# Reshaping a nanobody against a Cu-Zn superoxide dismutase

The target was a Cu-Zn superoxide dismutase from Sphingomonadaceae: MFKISFAATSLLFVGCAFGAPALAHEHHHGGKAIADIVDGQGQTKGQAILTQHKDGIHVDVKAVGLPAGVHAVHIHTTGTCTGPDFTSAGGHWNPGKKQHGHDNPAGAHKGDMPNMTVGADGTGMLTTTVKGATLKGGSEPLFDADGAAIVVHAAADDYKTDPTGNAGGRLGCGIVKAE

The starting nanobody, numbered sequentially rather than by an antibody scheme, was: QVQLVESGGGLVQAGGSLRLSCAVSGRTSSDFALGWFRQAPGKEREFVATIVLSDGMTLYADSVKGRFTISRDTAKNMVFLQMNSLKIEDTALYYCAVLNYGRGSTVNSESSYDYWGQGTQVTVSS

Computed backbone of the complex, before any changes:
């Protein structure tokens, strides 16, 4: 006679209910990158440290010897810092093909970051998270064929005006290098 | 809740040294910055130094550069302020404070810090 005893088994159903989106999520190993920031004459003006986390890239920027005031800081799409104007770094890192600015309804660039305040002694430090970004791997890594650069600008970012936030000239540039 | 405990304050002669400690509890990660601030009687609280725990990046107030050193023990979520060549004007109540990562923060502004300790007194005598 057949043992039809299946199976009912059944089970299980749901265990499968776990077809959980979590299985689609890919975690990247921690990574670190450094950019040594120089001005158009090659003088050291700071350092950025980029660290891979689950929520994105944590970016810490330190400035020295810059004019007091508010300076825009961005991740740029090309890992080249040819002085004195640093146009070689290209535009803001923008894999999503959006407009500039977190206050722009059509924004933001992935490379758009908050302003850094530099004090009267010429120093400042910014900490921020580039949410959802990866240094390597994933769909839109920072380290693609062109590399990346950190650029410190002469003026503040207005957070809304495409393509640059009216940030002015490029005072400092640092090539992002994997550590 | 995040809790901050400063220790190591006291009375010291000018030219002497002290080491302050700040222990951070109520967190399971080290992805934050820790700053030291100080307040002398009758003055506003002022920035002294900051360290990012994950990468060791530091910023110092100009008045303490070369005399004070901030350092970290990320395994214990502790930060230290070594104060050398102390001056009478270093007399103050010293606070530690925690800045969490977020959209972006200037680390030398007290408004950027989310949690504060009760402070430890440093008194420098002649």
């Amino acid at each position: 006679m057949f043992k039809i005893s299946f199976a009912a088994t059944s089970l299980l159903f749901v265990g499968c209910a776990f077809g959980a989106p979590a299985l689609a999520h890919e975690h990247h190993h921690g990574g670190k990158a450094i950019a040594d920031i120089v001005d158009g004459q090659g003088q050291t003006k700071g350092q950025a440290i980029l660290t891979q986390h689950k929520d994105g890239i944590h970016v810490d920027v330190k400035a020295v010897g810059l004019p007091a005031g508010v300076h825009a800081v961005h991740i740029h799409t090309t890992g080249t810092c040819t002085g004195p104007d640093f146009t070689s770094a290209g535009g803001h890192w923008n894999p999503g093909k959006k407009q500039h600015g977190h206050d722009n309804p059509a924004g933001a660039h992935k490379g758009d970051m908050p302003n850094m305040t530099v004090g009267a002694d010429g120093t400042g430090m910014l900490t921020t998270t580039v949410k959802g970004a990866t240094l390597k791997g994933g769909s839109e890594p920072l380290f693609d064929a062109d590399g990346a650069a950190i650029v410190v600008h002469a003026a503040a970012d207005d957070y809304k005006t495409d393509p640059t936030g009216n940030a002015g000239g490029r005072l400092g540039c640092g090539i992002v290098k994997a550590e | 809740q995040v809790q901050l405990v400063e220790s190591g304050g006291g009375l010291v002669q000018a030219g002497g040294s002290l080491r302050l400690s700040c222990a951070v509890s109520g967190r399971t990660s080290s992805d934050f910055a820790l700053g030291w601030f100080r307040q002398a009687p009758g003055k506003e609280r002022e920035f002294v130094a900051t360290i990012v725990l994950s990468d060791g990046m530091t910023l110092y107030a100009d008045s303490v550069k070369g005399r004070f050193t901030i350092s970290r023990d990320t395994a214990k979520n502790m930060v230290f302020l070594q104060m050398n060549s102390l001056k009478i004007e270093d007399t103050a109540l010293y606070y530690c404070a925690v800045l969490n990562y977020g959209r972006g923060s200037t680390v030398n502004s007290e408004s950027s810090y989310d949690y504060w300790g009760q402070g430890t007194q440093v008194t420098v005598s002649s």

The site lay mostly on β-strands. The binder's CDR2 loop covered target Ile49, Asp60, Lys62 and Thr123 through Met125, while CDR3 paired its backbone with target Met125 and Thr127. No binder was made or assayed, so all structures and binding effects here are predictions. Each design was built on, and compared with, the best so far, called the reference.

## Valine 107 to tyrosine

Binder Val107, in CDR3, paired backbones with target Met125 and packed against it. Changing it to tyrosine was computed to be strongly unfavorable. No reliable binding pose emerged, perhaps because the ring was too large to fit between closely paired strands.

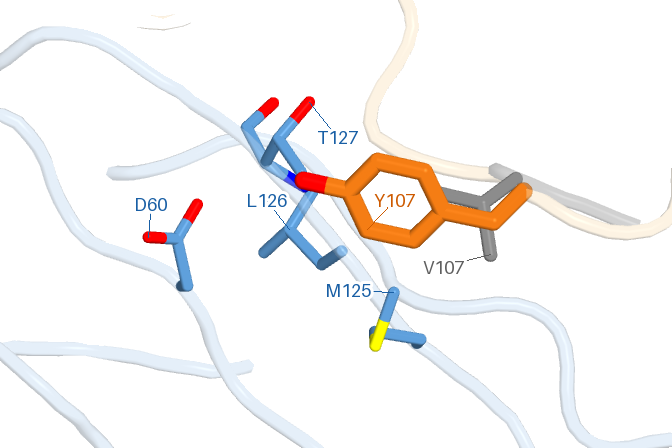
Valine 107 to tyrosine near target Met125 and Thr127, with the old side chain gray, the new one orange and target residues blue. The close-ups each come from a single predicted structure, whose polar contacts are dashed; the text follows the consensus of the predictions, so the two can differ.

## Aspartate 55 to leucine

In CDR2, binder Asp55 rested on target Ile49, close to the like charge of target Asp60. Leucine here was predicted to weaken binding greatly, and the complex could not be placed with confidence. Removing a repulsion beside a hydrophobic residue looked sensible chemically, and the contacts did not explain the loss.

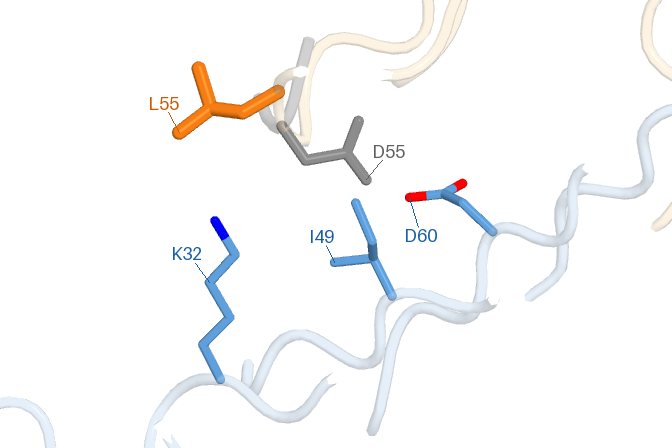
Aspartate 55 to leucine, with target Lys32, Ile49 and Asp60.

## Aspartate 31 to asparagine and threonine 106 to serine

Binder Asp31, in CDR1, grazed target His53 and His58, while Thr106, in CDR3, brushed target Thr117 and Met125. The design ranked higher and became the reference.

Asn31 held no lasting contact, but Ser106 hydrogen-bonded to the backbone of target Thr117. Binder Phe32 settled on target His58, and binder Tyr101 traded its hydrogen bond with Asp60 for bonds to Thr127 and Thr128. Shedding a methyl may have let the hydroxyl at 106 reach its partner, although neither substitution was tried alone.

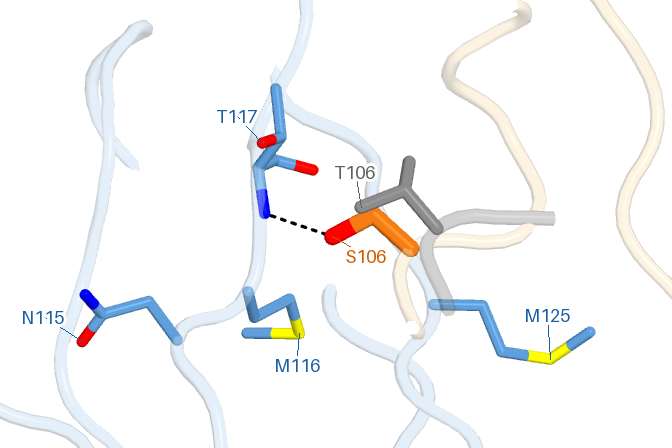
Threonine 106 to serine, with target Asn115, Met116, Thr117 and Met125.

## Valine 107 to threonine

Binder Val107 still paired with target Met125 and now packed on Thr127 as well. With threonine, the nanobody was predicted to bind more tightly, and this became the reference.

Thr107 kept those contacts, while binder Leu59 regained its packing on target Thr123 and Tyr101 hydrogen-bonded to target Thr129. Threonine has valine's compact, β-branched shape, which favors strands, and its hydroxyl may have suited this threonine-rich surface.

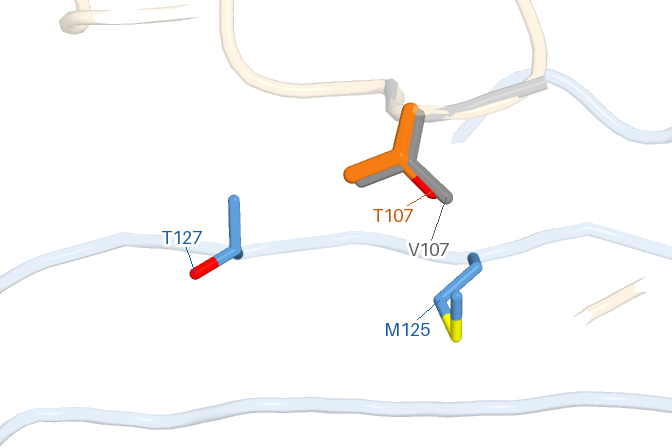
Valine 107 to threonine, with target Met125 and Thr127.

## Serine 106 to valine

Binder Ser106 was hydrogen-bonded to the backbone of target Thr117. Putting valine there brought a large predicted loss. The nanobody adopted a different pose, with the Val106 backbone bonding to target Thr128. Since the similarly shaped threonine had supported the original pose, the missing hydroxyl was the likely cause.

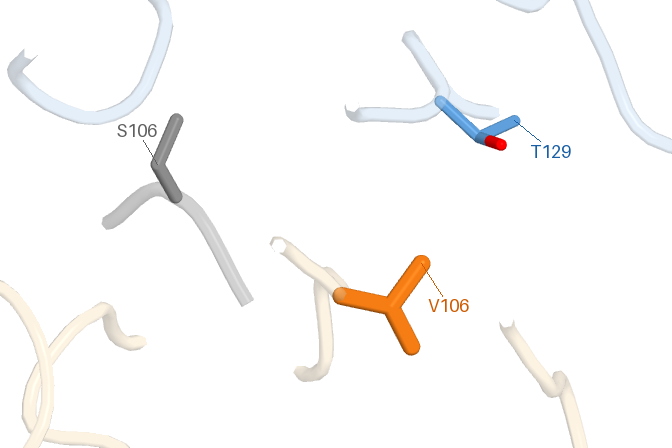
Serine 106 to valine, with target Thr129.

## Aspartate 55 to tyrosine and threonine 58 to methionine

Binder Asp55 lay against target Ile49 and Asp60, and the backbone of its CDR2 neighbor Thr58 bonded to target Lys62. This design ranked far lower, with no dependable pose. As with leucine, a larger, uncharged residue at 55 may have disturbed the loop, but methionine could also have been responsible.

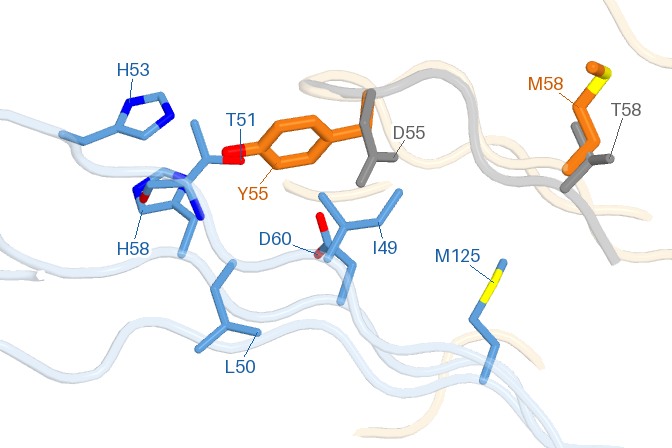
Aspartate 55 to tyrosine and threonine 58 to methionine, with target residues including Ile49, His58 and Asp60.

## Arginine 103 to aspartate

Binder Arg103, in CDR3, had no persistent contact with the target. Reversing its charge was computed to be highly unfavorable and left the pose uncertain. Direct contacts offered no explanation, though the loop's shape or longer-range electrostatics might have changed.

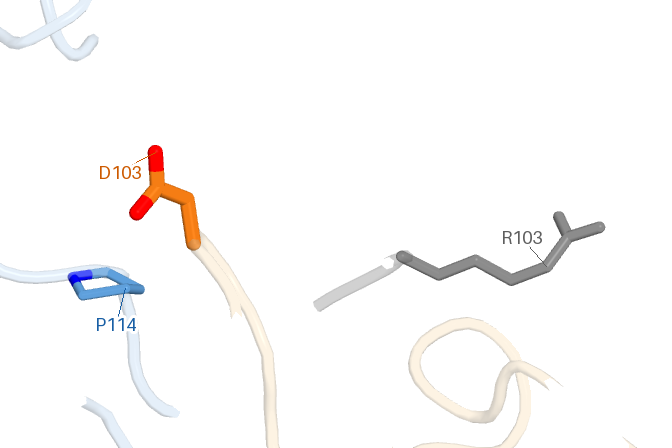
Arginine 103 to aspartate, with target Pro114.

## Threonine 58 to methionine and leucine 59 to tyrosine

Binder Thr58 bonded through its backbone to target Lys62, and Leu59 covered target Thr123, Gly124 and Met125. The pair was predicted to weaken binding sharply, and no convincing complex formed. Tyrosine may have crowded the patch that leucine fitted, although Met58, present in an earlier loss, was also suspect.

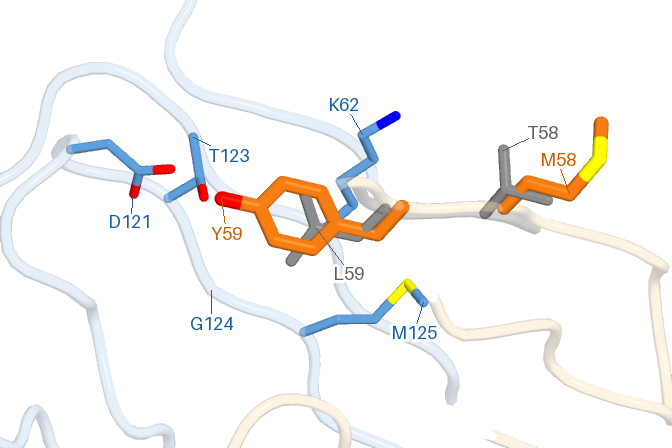
Threonine 58 to methionine and leucine 59 to tyrosine, with target Lys62, Thr123, Gly124 and Met125.

## Tyrosine 101 to phenylalanine and serine 106 to leucine

In CDR3, binder Tyr101 packed and hydrogen-bonded along target Thr127 through Thr129, while Ser106 bonded to the Thr117 backbone. The result was a large predicted loss, without a trustworthy pose. Each substitution removed a hydroxyl, and the valine result suggested that losing the one at 106 could have been enough.

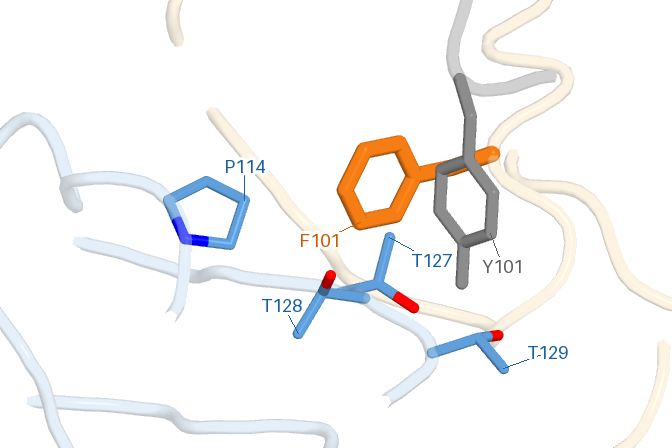
Tyrosine 101 to phenylalanine, with target Pro114, Thr127, Thr128 and Thr129.

## Phenylalanine 32 to alanine and asparagine 108 to threonine

Binder Phe32, in CDR1, leaned on target His58. Asn108, in CDR3, packed on target Gly124 and bonded to the backbones of Thr117, Thr123 and Met125. The design ranked much lower and had no well-defined pose. Alanine gave up the ring, and threonine probably lacked the amide's reach; either might have mattered.

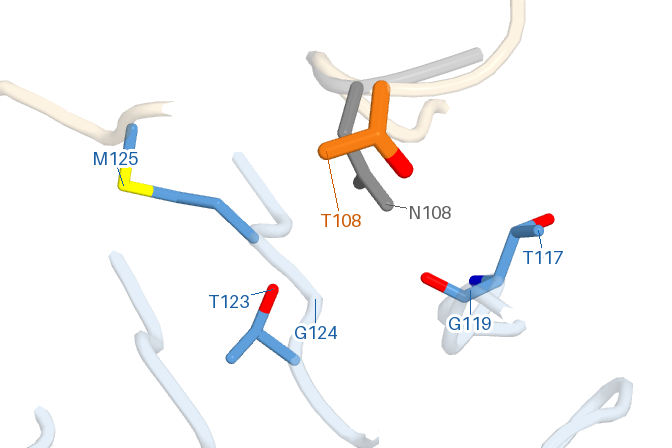
Asparagine 108 to threonine, with target Thr117, Gly119, Thr123, Gly124 and Met125.

## Leucine 59 to proline and leucine 99 to glutamine

Binder Leu59 lay across target Thr123 through Met125, whereas Leu99, in CDR3, only skimmed target Thr127. This nanobody was predicted to bind far more weakly, its placement unresolved. Proline may have distorted CDR2 while giving up leucine's packing, but its effect could not be separated from glutamine's.

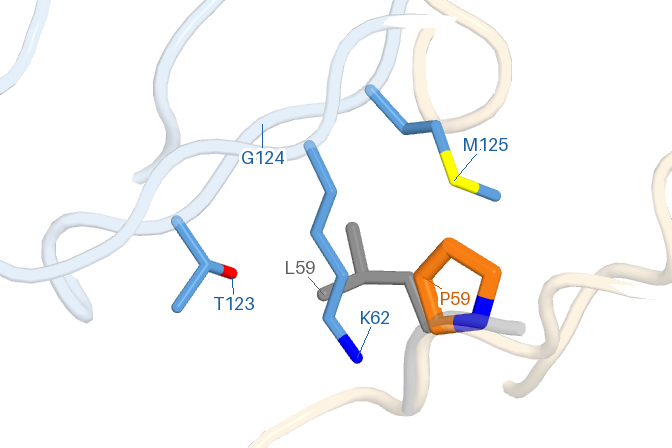
Leucine 59 to proline, with target Lys62, Thr123, Gly124 and Met125.

## Alanine 33 to valine and serine 105 to glycine

Binder Ala33, in CDR1, scarcely reached target Thr127. Ser105, in CDR3, touched target Pro114 and bonded to the Thr127 backbone through both side chain and main chain. Together the substitutions gave a predicted gain and a new reference.

Val33 now packed on Thr127, and Gly105 kept the backbone pairing. Binder Asn31 engaged target His53 and His58, while Phe32 left His58. Valine may have filled a gap and glycine may have relaxed the loop, but their shares were unknown.

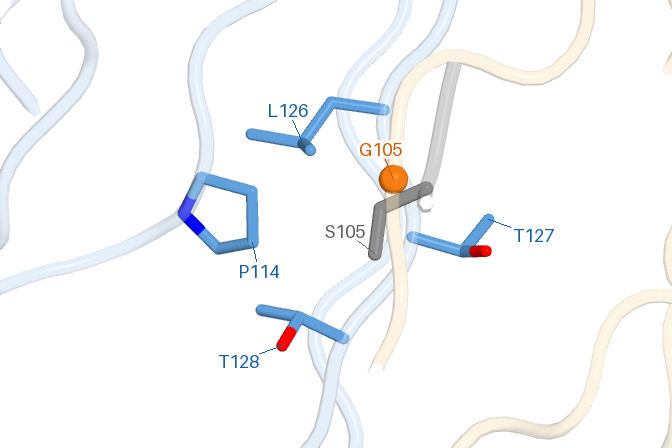
Serine 105 to glycine, with target Pro114, Leu126, Thr127 and Thr128.

## Threonine 50 to isoleucine and leucine 99 to lysine

Binder Thr50, in CDR2, packed on target Met125, and Leu99 remained at the fringe of target Thr127. The combination was computed to be unfavorable.

Ile50 and Lys99 made much the same contacts, and binder Met57 added packing on target Ala48 and Val61. However, binder Asn31 lost both target histidines, suggesting a small rearrangement that cost CDR1 its hold.

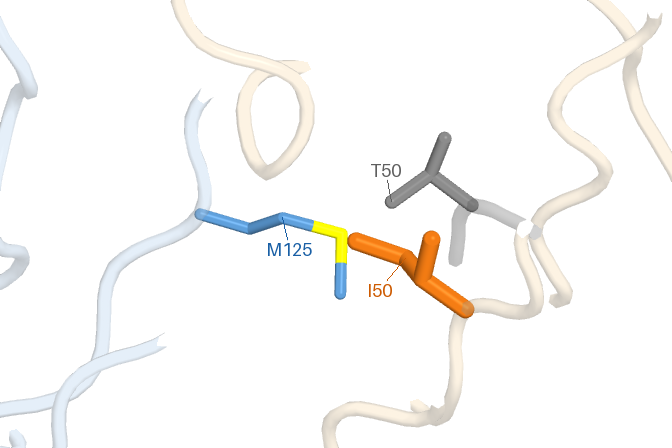
Threonine 50 to isoleucine, with target Met125.

## Valine 33 to proline and leucine 99 to lysine

Binder Val33 packed on target Thr127, which Leu99 only grazed. With both replaced, the design fell far lower in the ranking.

Pro33 still touched Thr127 and Lys99 hydrogen-bonded to it, but the pose shifted. Binder Asn31 lost target His58, and Ser106 lost a bond to the target's Met125 backbone. The new bonds apparently did not compensate for that displacement.

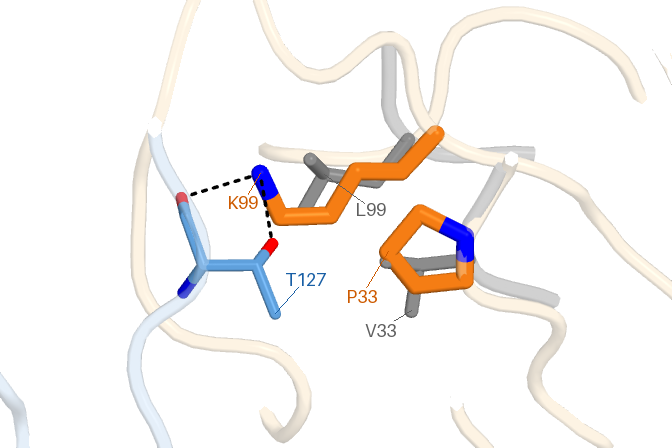
Valine 33 to proline and leucine 99 to lysine, with target Thr127.

## Serine 106 to proline and asparagine 108 to leucine

Binder Ser106 packed on target Met116 and Thr117 and bonded to the backbones of Thr117 and Met125; Asn108 also bonded to the Thr117 backbone. The substitutions were predicted to weaken binding severely, and no credible pose remained. Neither new side chain could form hydrogen bonds, which probably left those backbone groups without partners.

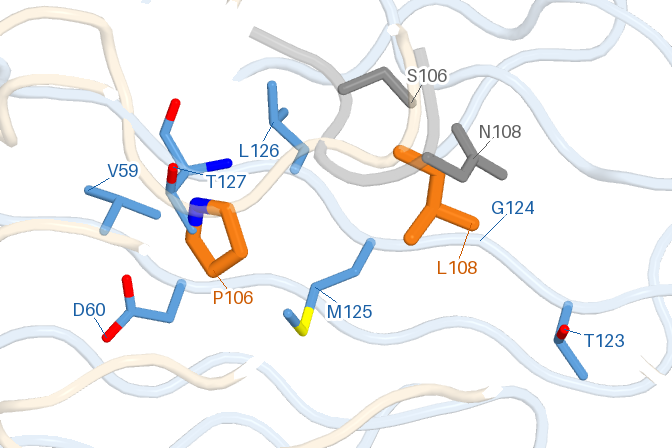
Serine 106 to proline and asparagine 108 to leucine, with target residues including Asp60, Met125 and Thr127.

## Serine 29 to phenylalanine and threonine 50 to isoleucine

Binder Ser29, in CDR1, made no regular target contact, while Thr50 rested on target Met125. This pairing produced a large predicted loss.

Phe29 found no partner, and Ile50 hardly touched Met125. Binder Thr107 and Asn108 gained bonds to the Met125 backbone, but Asn31 again lost both histidines. That recurrence pointed toward Ile50, though it was never tried alone.

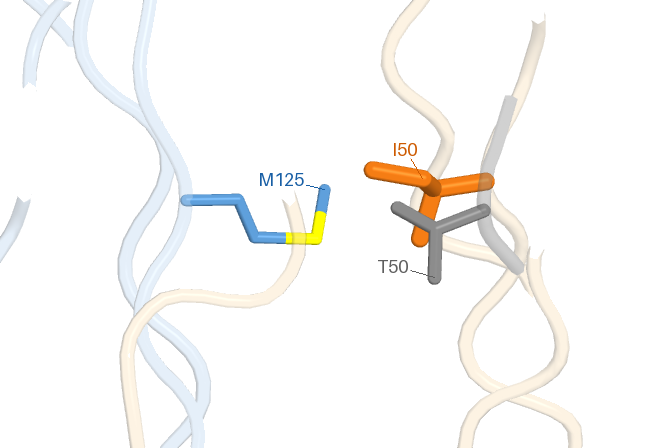
Threonine 50 to isoleucine, with target Met125.

## What this target wants from a binder

The best design carried Asn31, Val33, Gly105, Ser106 and Thr107. It ranked far higher than the start and had a confidently predicted interface.

Its sequence was: QVQLVESGGGLVQAGGSLRLSCAVSGRTSSNFVLGWFRQAPGKEREFVATIVLSDGMTLYADSVKGRFTISRDTAKNMVFLQMNSLKIEDTALYYCAVLNYGRGGSTNSESSYDYWGQGTQVTVSS

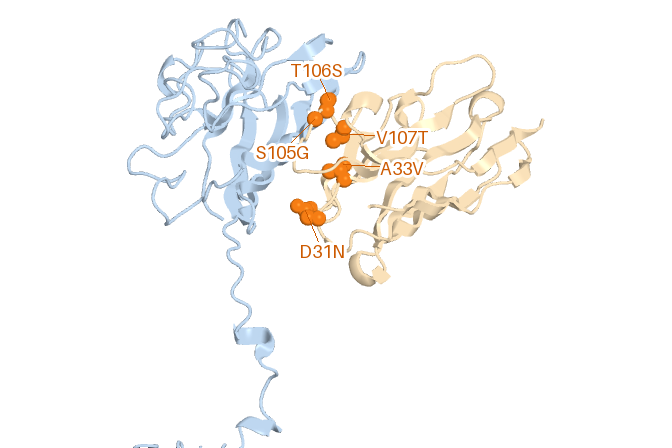
The whole final complex, with the target pale blue, the binder pale orange and side chains that differ from the start as orange spheres.

The predictions favored a compact CDR3 running along the target's strand, with binder Gly105 pairing with target Thr127 and the small, β-branched Thr107 with Met125. Beside them, they favored short hydrogen-bonding side chains, Ser106 and Asn108, facing the target's Thr117 backbone. Binder Tyr101 spanned target His58, Asp60 and Thr127 through Thr129.

In CDR1, the favored design placed a neutral amide at 31 against target His53 and His58, and a modest hydrophobe at 33 on Thr127. In CDR2, binder Thr50, Met57 and Leu59 surrounded target Met125, and the Thr58 backbone held target Lys62. Binder framework Lys65 formed a salt bridge with target Asp121.

The predictions argued against a ring at 107, a nonpolar residue at 106, leucine at 55 and an acid at 103. Designs with Ile50, Met58, a new proline or a replacement for Leu99 also ranked lower, though always with a second substitution present. Overall, the modelling favored small changes that preserved strand pairing and its neighboring hydrogen bonds over added hydrophobic bulk.